User: The target is the halobacterial output domain-containing protein from Halapricum salinum.

Target sequence: MSKSIGAPDIVLKQQYLPMNDIKLKASIPSDTLRKYFQLAPSGPLTLKISEHTVKFVTKGVTTKAIFDLTKYLTSSPDRAETEQVYNLYPLTEVICKFPSVGEIELLINENLIGFRYSFSNNVGSLHHYQRSK

Starting binder: MKKRLKLIDKLINMKKQTKKELEKIVKEYEGVKMFVENGEAIIIIPLDKGNTPVILKLPLKEE

Backbone model:
């Protein structure tokens, strides 16, 4: 039996598609982002937004990796300084395993970090979203 | 998680499928949801018990 569209499917669709009230957008070369995630120590991924910079920070026991993504911004972030924390593990499995030869679109709102890109055979697209901790 | 990553890999590397063909595939995976919108299959694949889904938008093959 095929899965049907109904009230539960509408709620699920709103929860996972599409992001509303986008606070920040960036377009990052997929190879650049994958290299950061390959080098980052295991641990939480922190997104730090300040007046002049936007960066990813990951901290391990003895190491720290920083990715300044400010130059990849395609929108002006809000002036409010914010810090949001995410789980690195699902991000690294998704971004590193499923190929894109172009750029990955990053989208941030108050609750979610989202990654969107077309996969290499240009048949469709992949979207991955995480809630902040 | 490992089975879900294999499903994603399968779906993104296969040629276009009909709605029924995709339904047959995703139905074998607990928790995976699919619906159709604007000629595309929207497949929602939770990776863990938390809120970390992967969503695939795949154009459908014409019948």
């Amino acid at each position: 039996m095929s899965k049907s569209i109904g009230a539960p499917d509408i709620v699920l669709k709103q929860q996972y598609l599409p992001m509303n009230d986008i606070k920040l957008k960036a377009s990052i070369p997929s190879d650049t982002l994958r290299k950061y995630f390959q080098l980052a120590p295991s641990g939480p991924l922190t997104l730090k937004i300040s007046e002049h910079t936007v960066k990813f920070v990951t901290k391990g026991v003895t190491t720290k990796a920083i990715f300044d993504l400010t130059k990849y911004l395609t929108s002006s972030p809000d002036r409010a300084e914010t810090e949001q924390v995410y789980n690195l593990y699902p991000l690294t499995e998704v971004i590193c395993k499923f190929p894109s030869v172009g750029e990955i679109e990053l989208l941030i709102n108050e609750n979610l970090i989202g990654f969107r890109y077309s996969f290499s055979n240009n048949v469709g697209s992949l979207h991955h979203y995480q809630r902040s901790k | 998680m490992k089975k879900r990553l294999k499903l994603i890999d399968k779906l993104i590397n296969m040629k276009k499928q009909t709605k029924k063909e995709l339904e047959k595939i995703v139905k074998e995976y607990e928790g995976v949801k699919m619906f159709v919108e604007n000629g595309e299959a929207i497949i929602i694949i939770p990776l863990d018990k938390g809120n970390t889904p992967v969503i695939l938008k795949l154009p459908l093959k014409e019948e």

Model: Every structure and binding outcome here comes from prediction rather than experiment.

User: What happens with E23P and K27V? Both positions lie in the binder's second helix, without steady target contact.

Model: Predicted affinity falls sharply, and the mutant cannot be placed on the target reliably. Proline interrupts helical hydrogen bonding and valine is a poor helix former, so the fold may suffer, though the two effects cannot be separated.

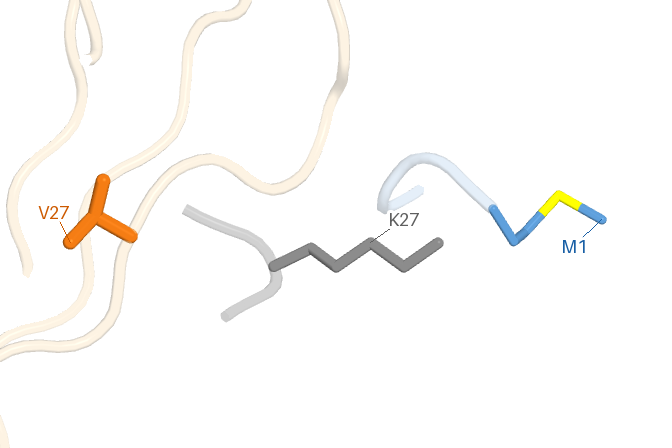
K27V overlaid on the earlier pose near target M1, with the old side chain gray, the new one orange and target residues blue. In every panel, a dashed line is a polar contact in that particular model; the text counts only contacts that most of the models share.

User: And I12V with L58R? In the first helix, I12 touches target F98 and F119 and makes a backbone hydrogen bond to N121. L58, in the third strand, also touches F119.

Model: Predicted binding is about the same, so the starting design remains the baseline. In a shifted pose, V12 meets target P99, F119 and L126, while R58 keeps F119 and hydrogen-bonds to the V123 backbone. Gains and losses may cancel.

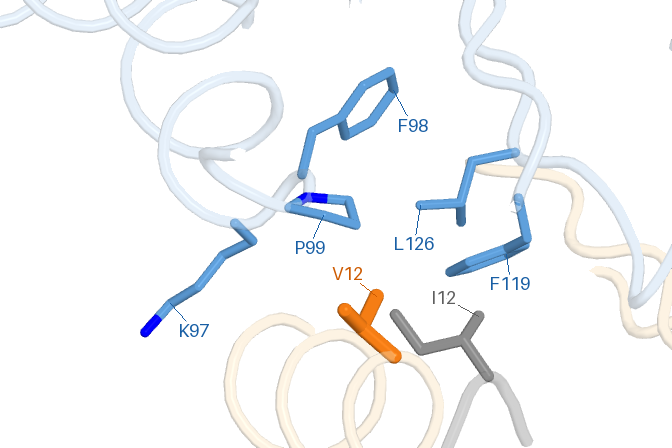
I12V with target K97, F98, P99, F119 and L126.

User: What about L5N? This first-helix leucine rests against target E93, K97 and F98.

Model: Predicted affinity holds steady. N5 touches and hydrogen-bonds to target K97, perhaps making up for the binder's lost contacts with F98.

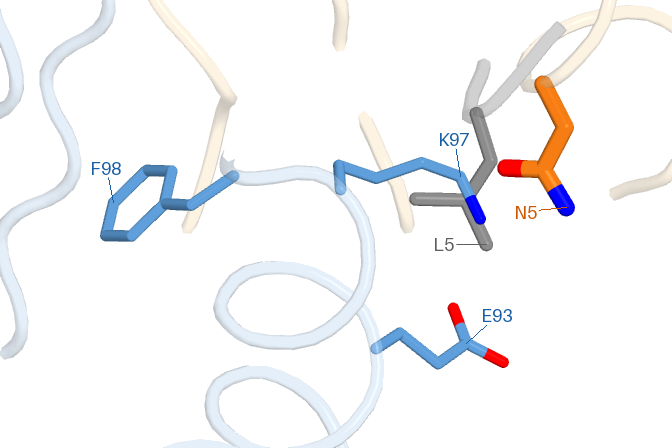
L5N with target E93, K97 and F98.

User: Does K33R matter? K33, in the first strand, lies against target L12.

Model: It is predicted to make little difference. Arginine keeps that contact, probably because it offers a similarly long aliphatic stem.

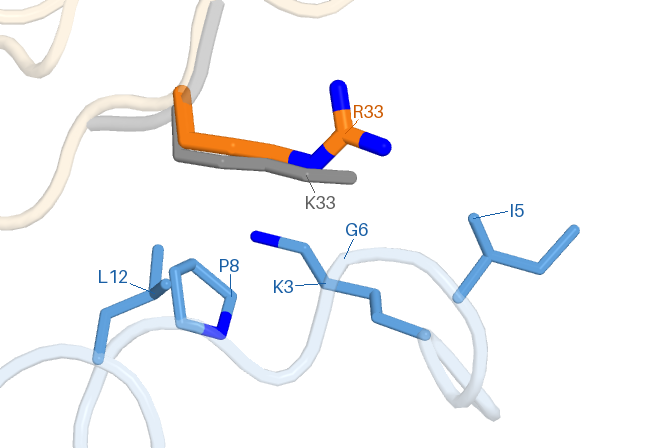
K33R with target K3, I5, G6, P8 and L12.

User: How does L56A fare? L56 sits in the third strand, against target L126.

Model: This mutant is a far better predicted binder and becomes the baseline. A56 only grazes target S125 and L126, but the pose shifts. The first helix leaves target F98, with I8 reaching K97, D9 forming a salt bridge to K97, and I12 meeting P99. Removing bulk probably lets the binder settle more favorably.

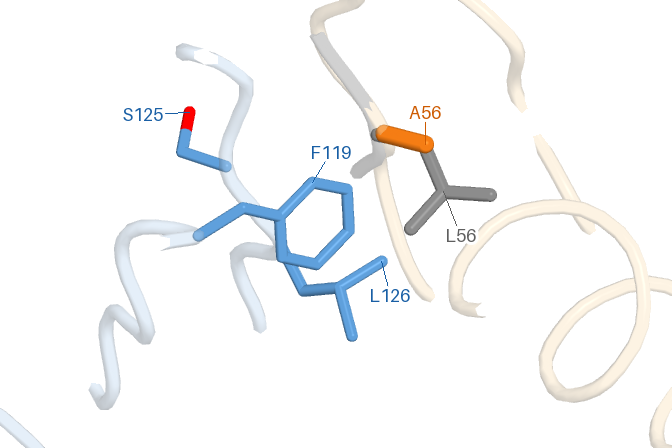
L56A with target F119, S125 and L126.

User: And M14G, in a loop that just brushes target N122?

Model: Predicted binding hardly moves. G14 brushes target V123 instead, and the methionine seems to contribute little.

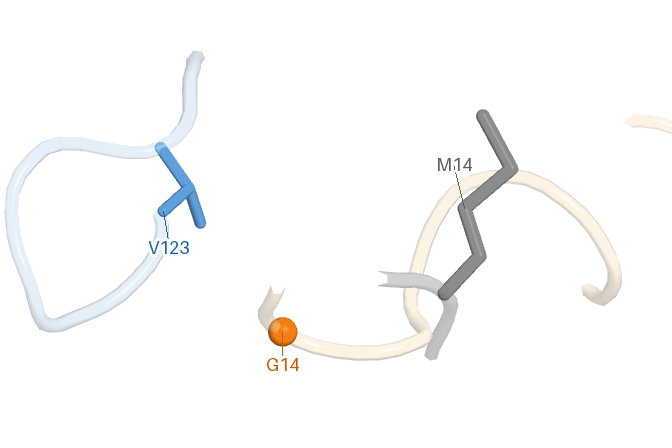
M14G near target V123, with the old binder overlaid on the new pose.

User: What does N51L do? N51 is in the loop before the third strand, touching target P90.

Model: It is predicted to impair binding. L51 touches both target Y89 and P90, while binder I8 loses target K97. Leucine may suit this loop less than a small polar residue does, despite the added hydrophobic contact.

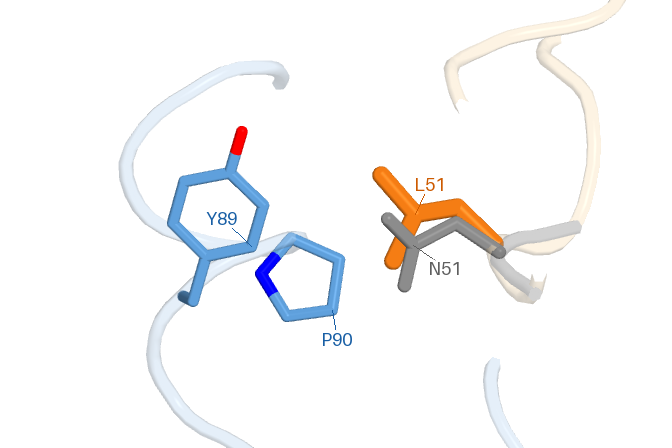
N51L with target Y89 and P90.

User: Consider I12A with I42V. I12 now contacts target P99, F119 and L126, and I42, in the second strand, contacts Y16.

Model: The result is a much poorer predicted binder. A12 retains only F119, V42 has no steady contact, and binder I8 and D9 lose their hold on target K97. Trimming hydrophobic side chains on two patches probably loosens the fit, but neither replacement can be blamed alone.

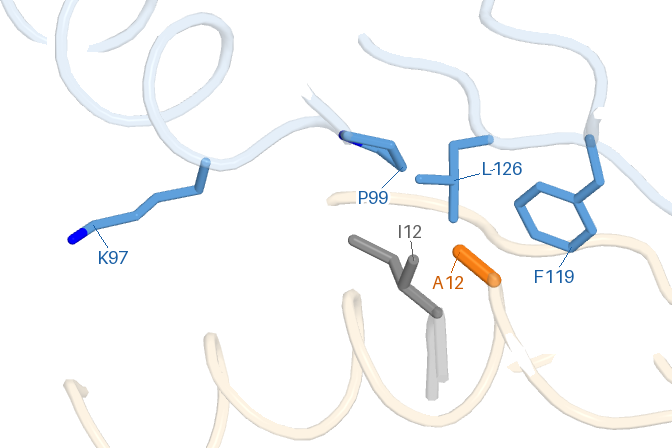
I12A with target K97, P99, F119 and L126.

User: What about N51D with P53I? N51 touches target P90, and P53, in the third strand, makes a backbone hydrogen bond to H128.

Model: Predicted affinity rises, making this mutant the baseline. The pose shifts, D51 pairs backbone to backbone with target R131, and I53 does likewise with Y129 while touching A7. Isoleucine supplies the backbone NH that proline lacks, and aspartate complements the arginine's charge. The pair plausibly extends the sheet shared with the target, though their separate contributions are unknown.

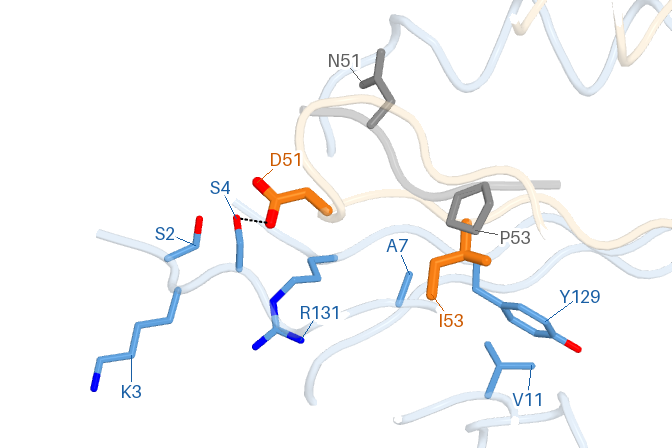
P53I and N51D with target residues including A7, V11, Y129 and R131.

User: And D9F? D9 lies against target K97 and forms a salt bridge with it.

Model: This is a poorer predicted binder. F9 touches target K97 and F98, but the pose moves, and binder L5, I8 and I12 all lose K97. The ring may displace the helix, and it cannot pair with the lysine's charge.

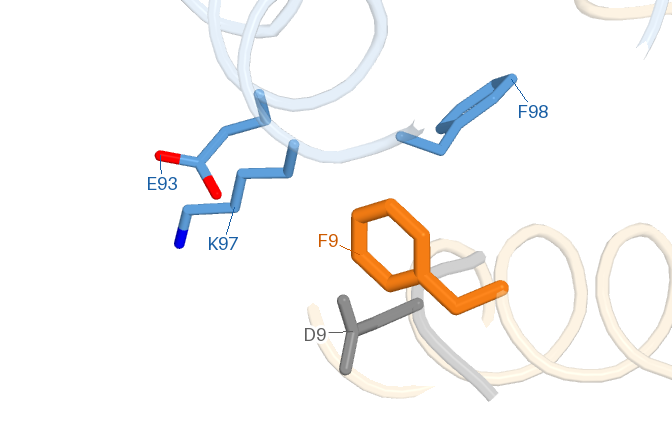
D9F with target E93, K97 and F98.

User: How about D9S, at that same K97 contact?

Model: Predicted affinity falls. S9 scarcely reaches target K97, and binder I8 loses it. With both a larger and a smaller neutral residue faring worse, aspartate's size and charge together seem to suit this spot.

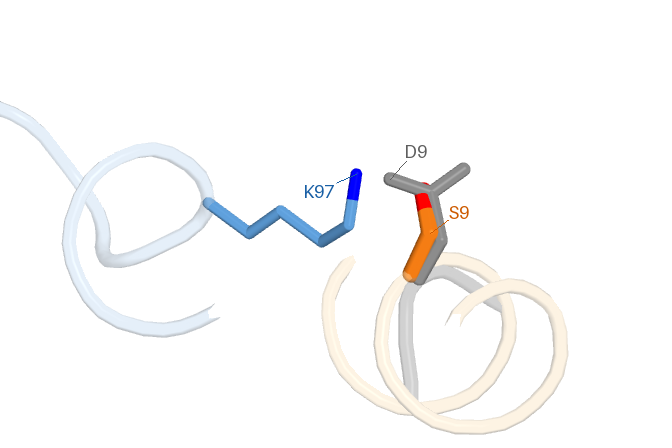
D9S with target K97.

User: What happens with K57Y? In the third strand, K57 pairs its backbone with target S125.

Model: Predicted binding is essentially unchanged, so lysine stays. Y57 keeps the pairing and adds contacts with target Y16 and H127, while binder I55 loses side-chain contact with H127. The backbone probably matters more here than the side chain.

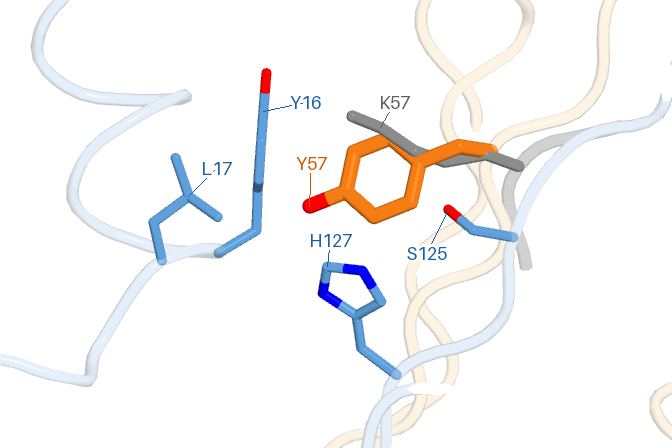
K57Y with target Y16, L17, S125 and H127.

User: And L5K? L5 currently touches target E93 and K97.

Model: It is predicted to impair binding severely. K5 forms a salt bridge with target E93 but leaves K97, while binder M1 loses target Y89 and binder I12 loses P99. Neutral asparagine is tolerated here in the starting design, so the likely problem is positive charge beside K97 rather than polarity itself.

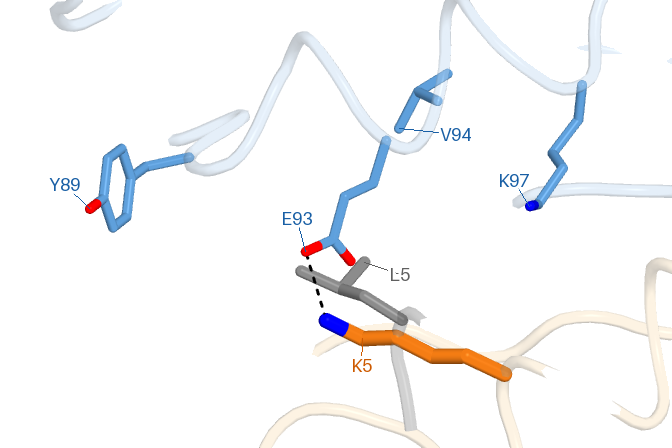
L5K with target Y89, E93, V94 and K97.

User: What about P46S with K49R, in the second strand and the following loop? Neither position steadily contacts the target.

Model: Predicted affinity stays level. The new residues make no steady contact either, which probably explains the indifference.

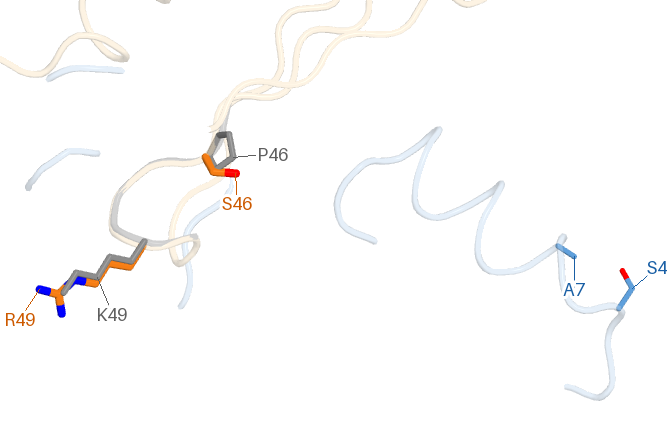
P46S and K49R with target S4 and A7.

User: How does I53V do? I53 touches target A7 and pairs its backbone with Y129.

Model: The mutant is an equally good predicted binder, and isoleucine stays. V53 keeps the pairing and touches target Q15 and Y129. Both residues are beta-branched and suit a strand, which may be what counts.

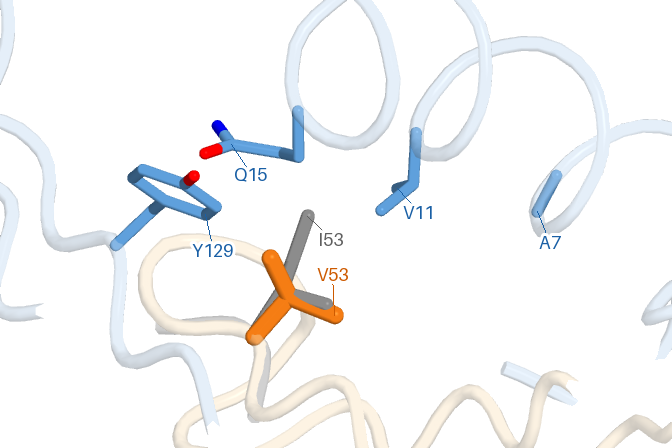
I53V with target A7, V11, Q15 and Y129.

User: And A56T, where alanine only grazes target S125 and L126?

Model: Predicted affinity drops steeply. T56 grazes the same residues, but the pose shifts, binder L5 and I8 lose target K97, and the D9 salt bridge breaks. Since leucine also fares far worse than alanine, the favored pose seems to leave room only for a very small side chain.

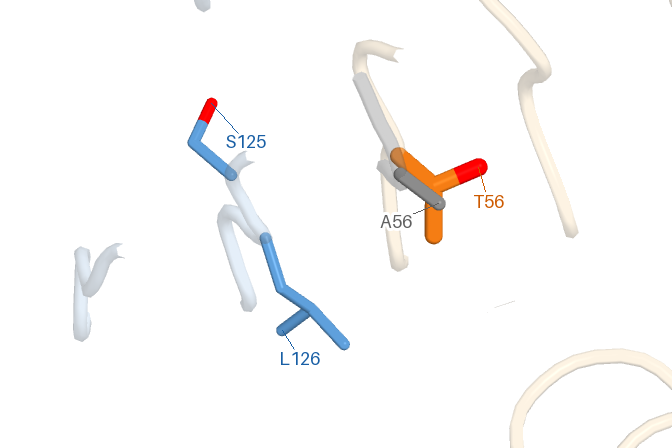
A56T with target S125 and L126.

User: What does E40L do? E40, in the second strand, makes slight contact with target G124.

Model: It is predicted to improve binding, and the mutant becomes the baseline. L40 lightly touches target V123 and G124, binder K57 gains target H127, and the salt bridge between D9 and K97 disappears. Leucine may suit this nonpolar loop better than a charge does, but the contacts do not clearly explain the gain.

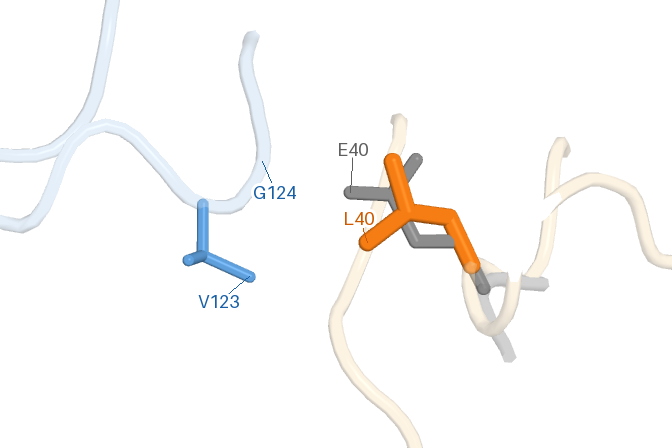
E40L with target V123 and G124.

User: What about I53V on this baseline, where I53 pairs its backbone with target Y129?

Model: Predicted binding is again about the same, and isoleucine stays. V53 keeps the pairing and adds side-chain contact with Y129. The D9 salt bridge returns without benefit, suggesting that the bridge alone is not decisive.

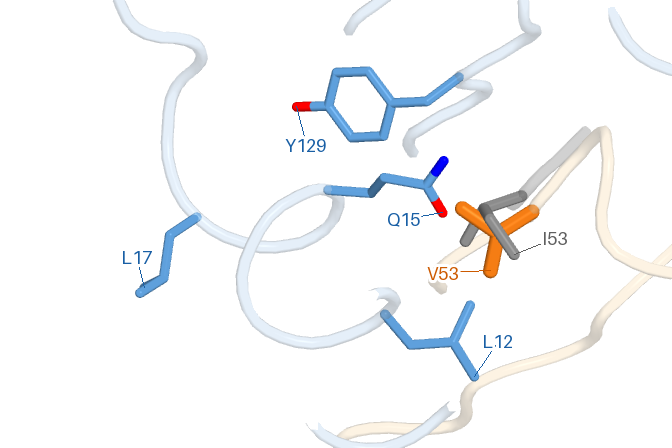
I53V with target L12, Q15, L17 and Y129.

User: Which design is best overall, and what does this target want?

Model: The best carries E40L, N51D, P53I and L56A. It is a far better predicted binder than the start, with a confidently modelled interface.

Final binder: MKKRLKLIDKLINMKKQTKKELEKIVKEYEGVKMFVENGLAIIIIPLDKGDTIVIAKLPLKEE

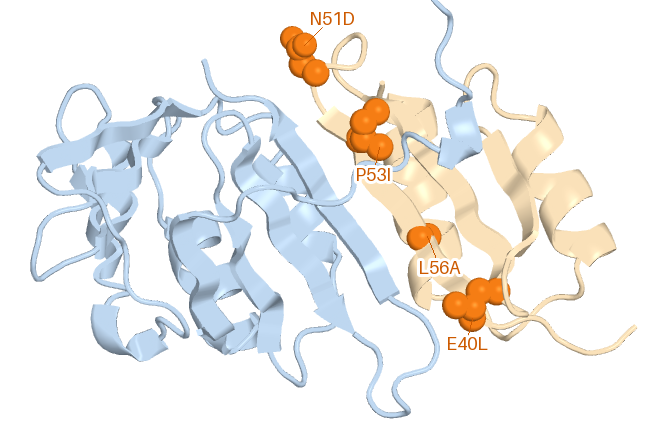
The whole final complex, with the target pale blue, the binder pale orange and side chains that differ from the start as orange spheres.

The predictions favor a binder strand that pairs with the target's edge, joining binder D51, I53, I55 and K57 to target R131, Y129, H127 and S125, respectively. Along it they favor alanine at 56, isoleucine or valine at 53, and aspartate at 51, which also forms a salt bridge with R131 in this design. Position 57 accepts lysine or tyrosine.

The binder's first helix gathers around target K97, favoring an uncharged residue at 5, aspartate at 9 and a hydrophobic side chain at 12 that also reaches F98, P99 and L126. Binder F35, I42 and I55 cover target Y16, and leucine is preferred to glutamate at 40.

The predictions disfavor extra bulk at 56, lysine at 5, phenylalanine or serine at 9, leucine at 51, shrinking 12 and 42 together, and proline combined with valine in the second helix.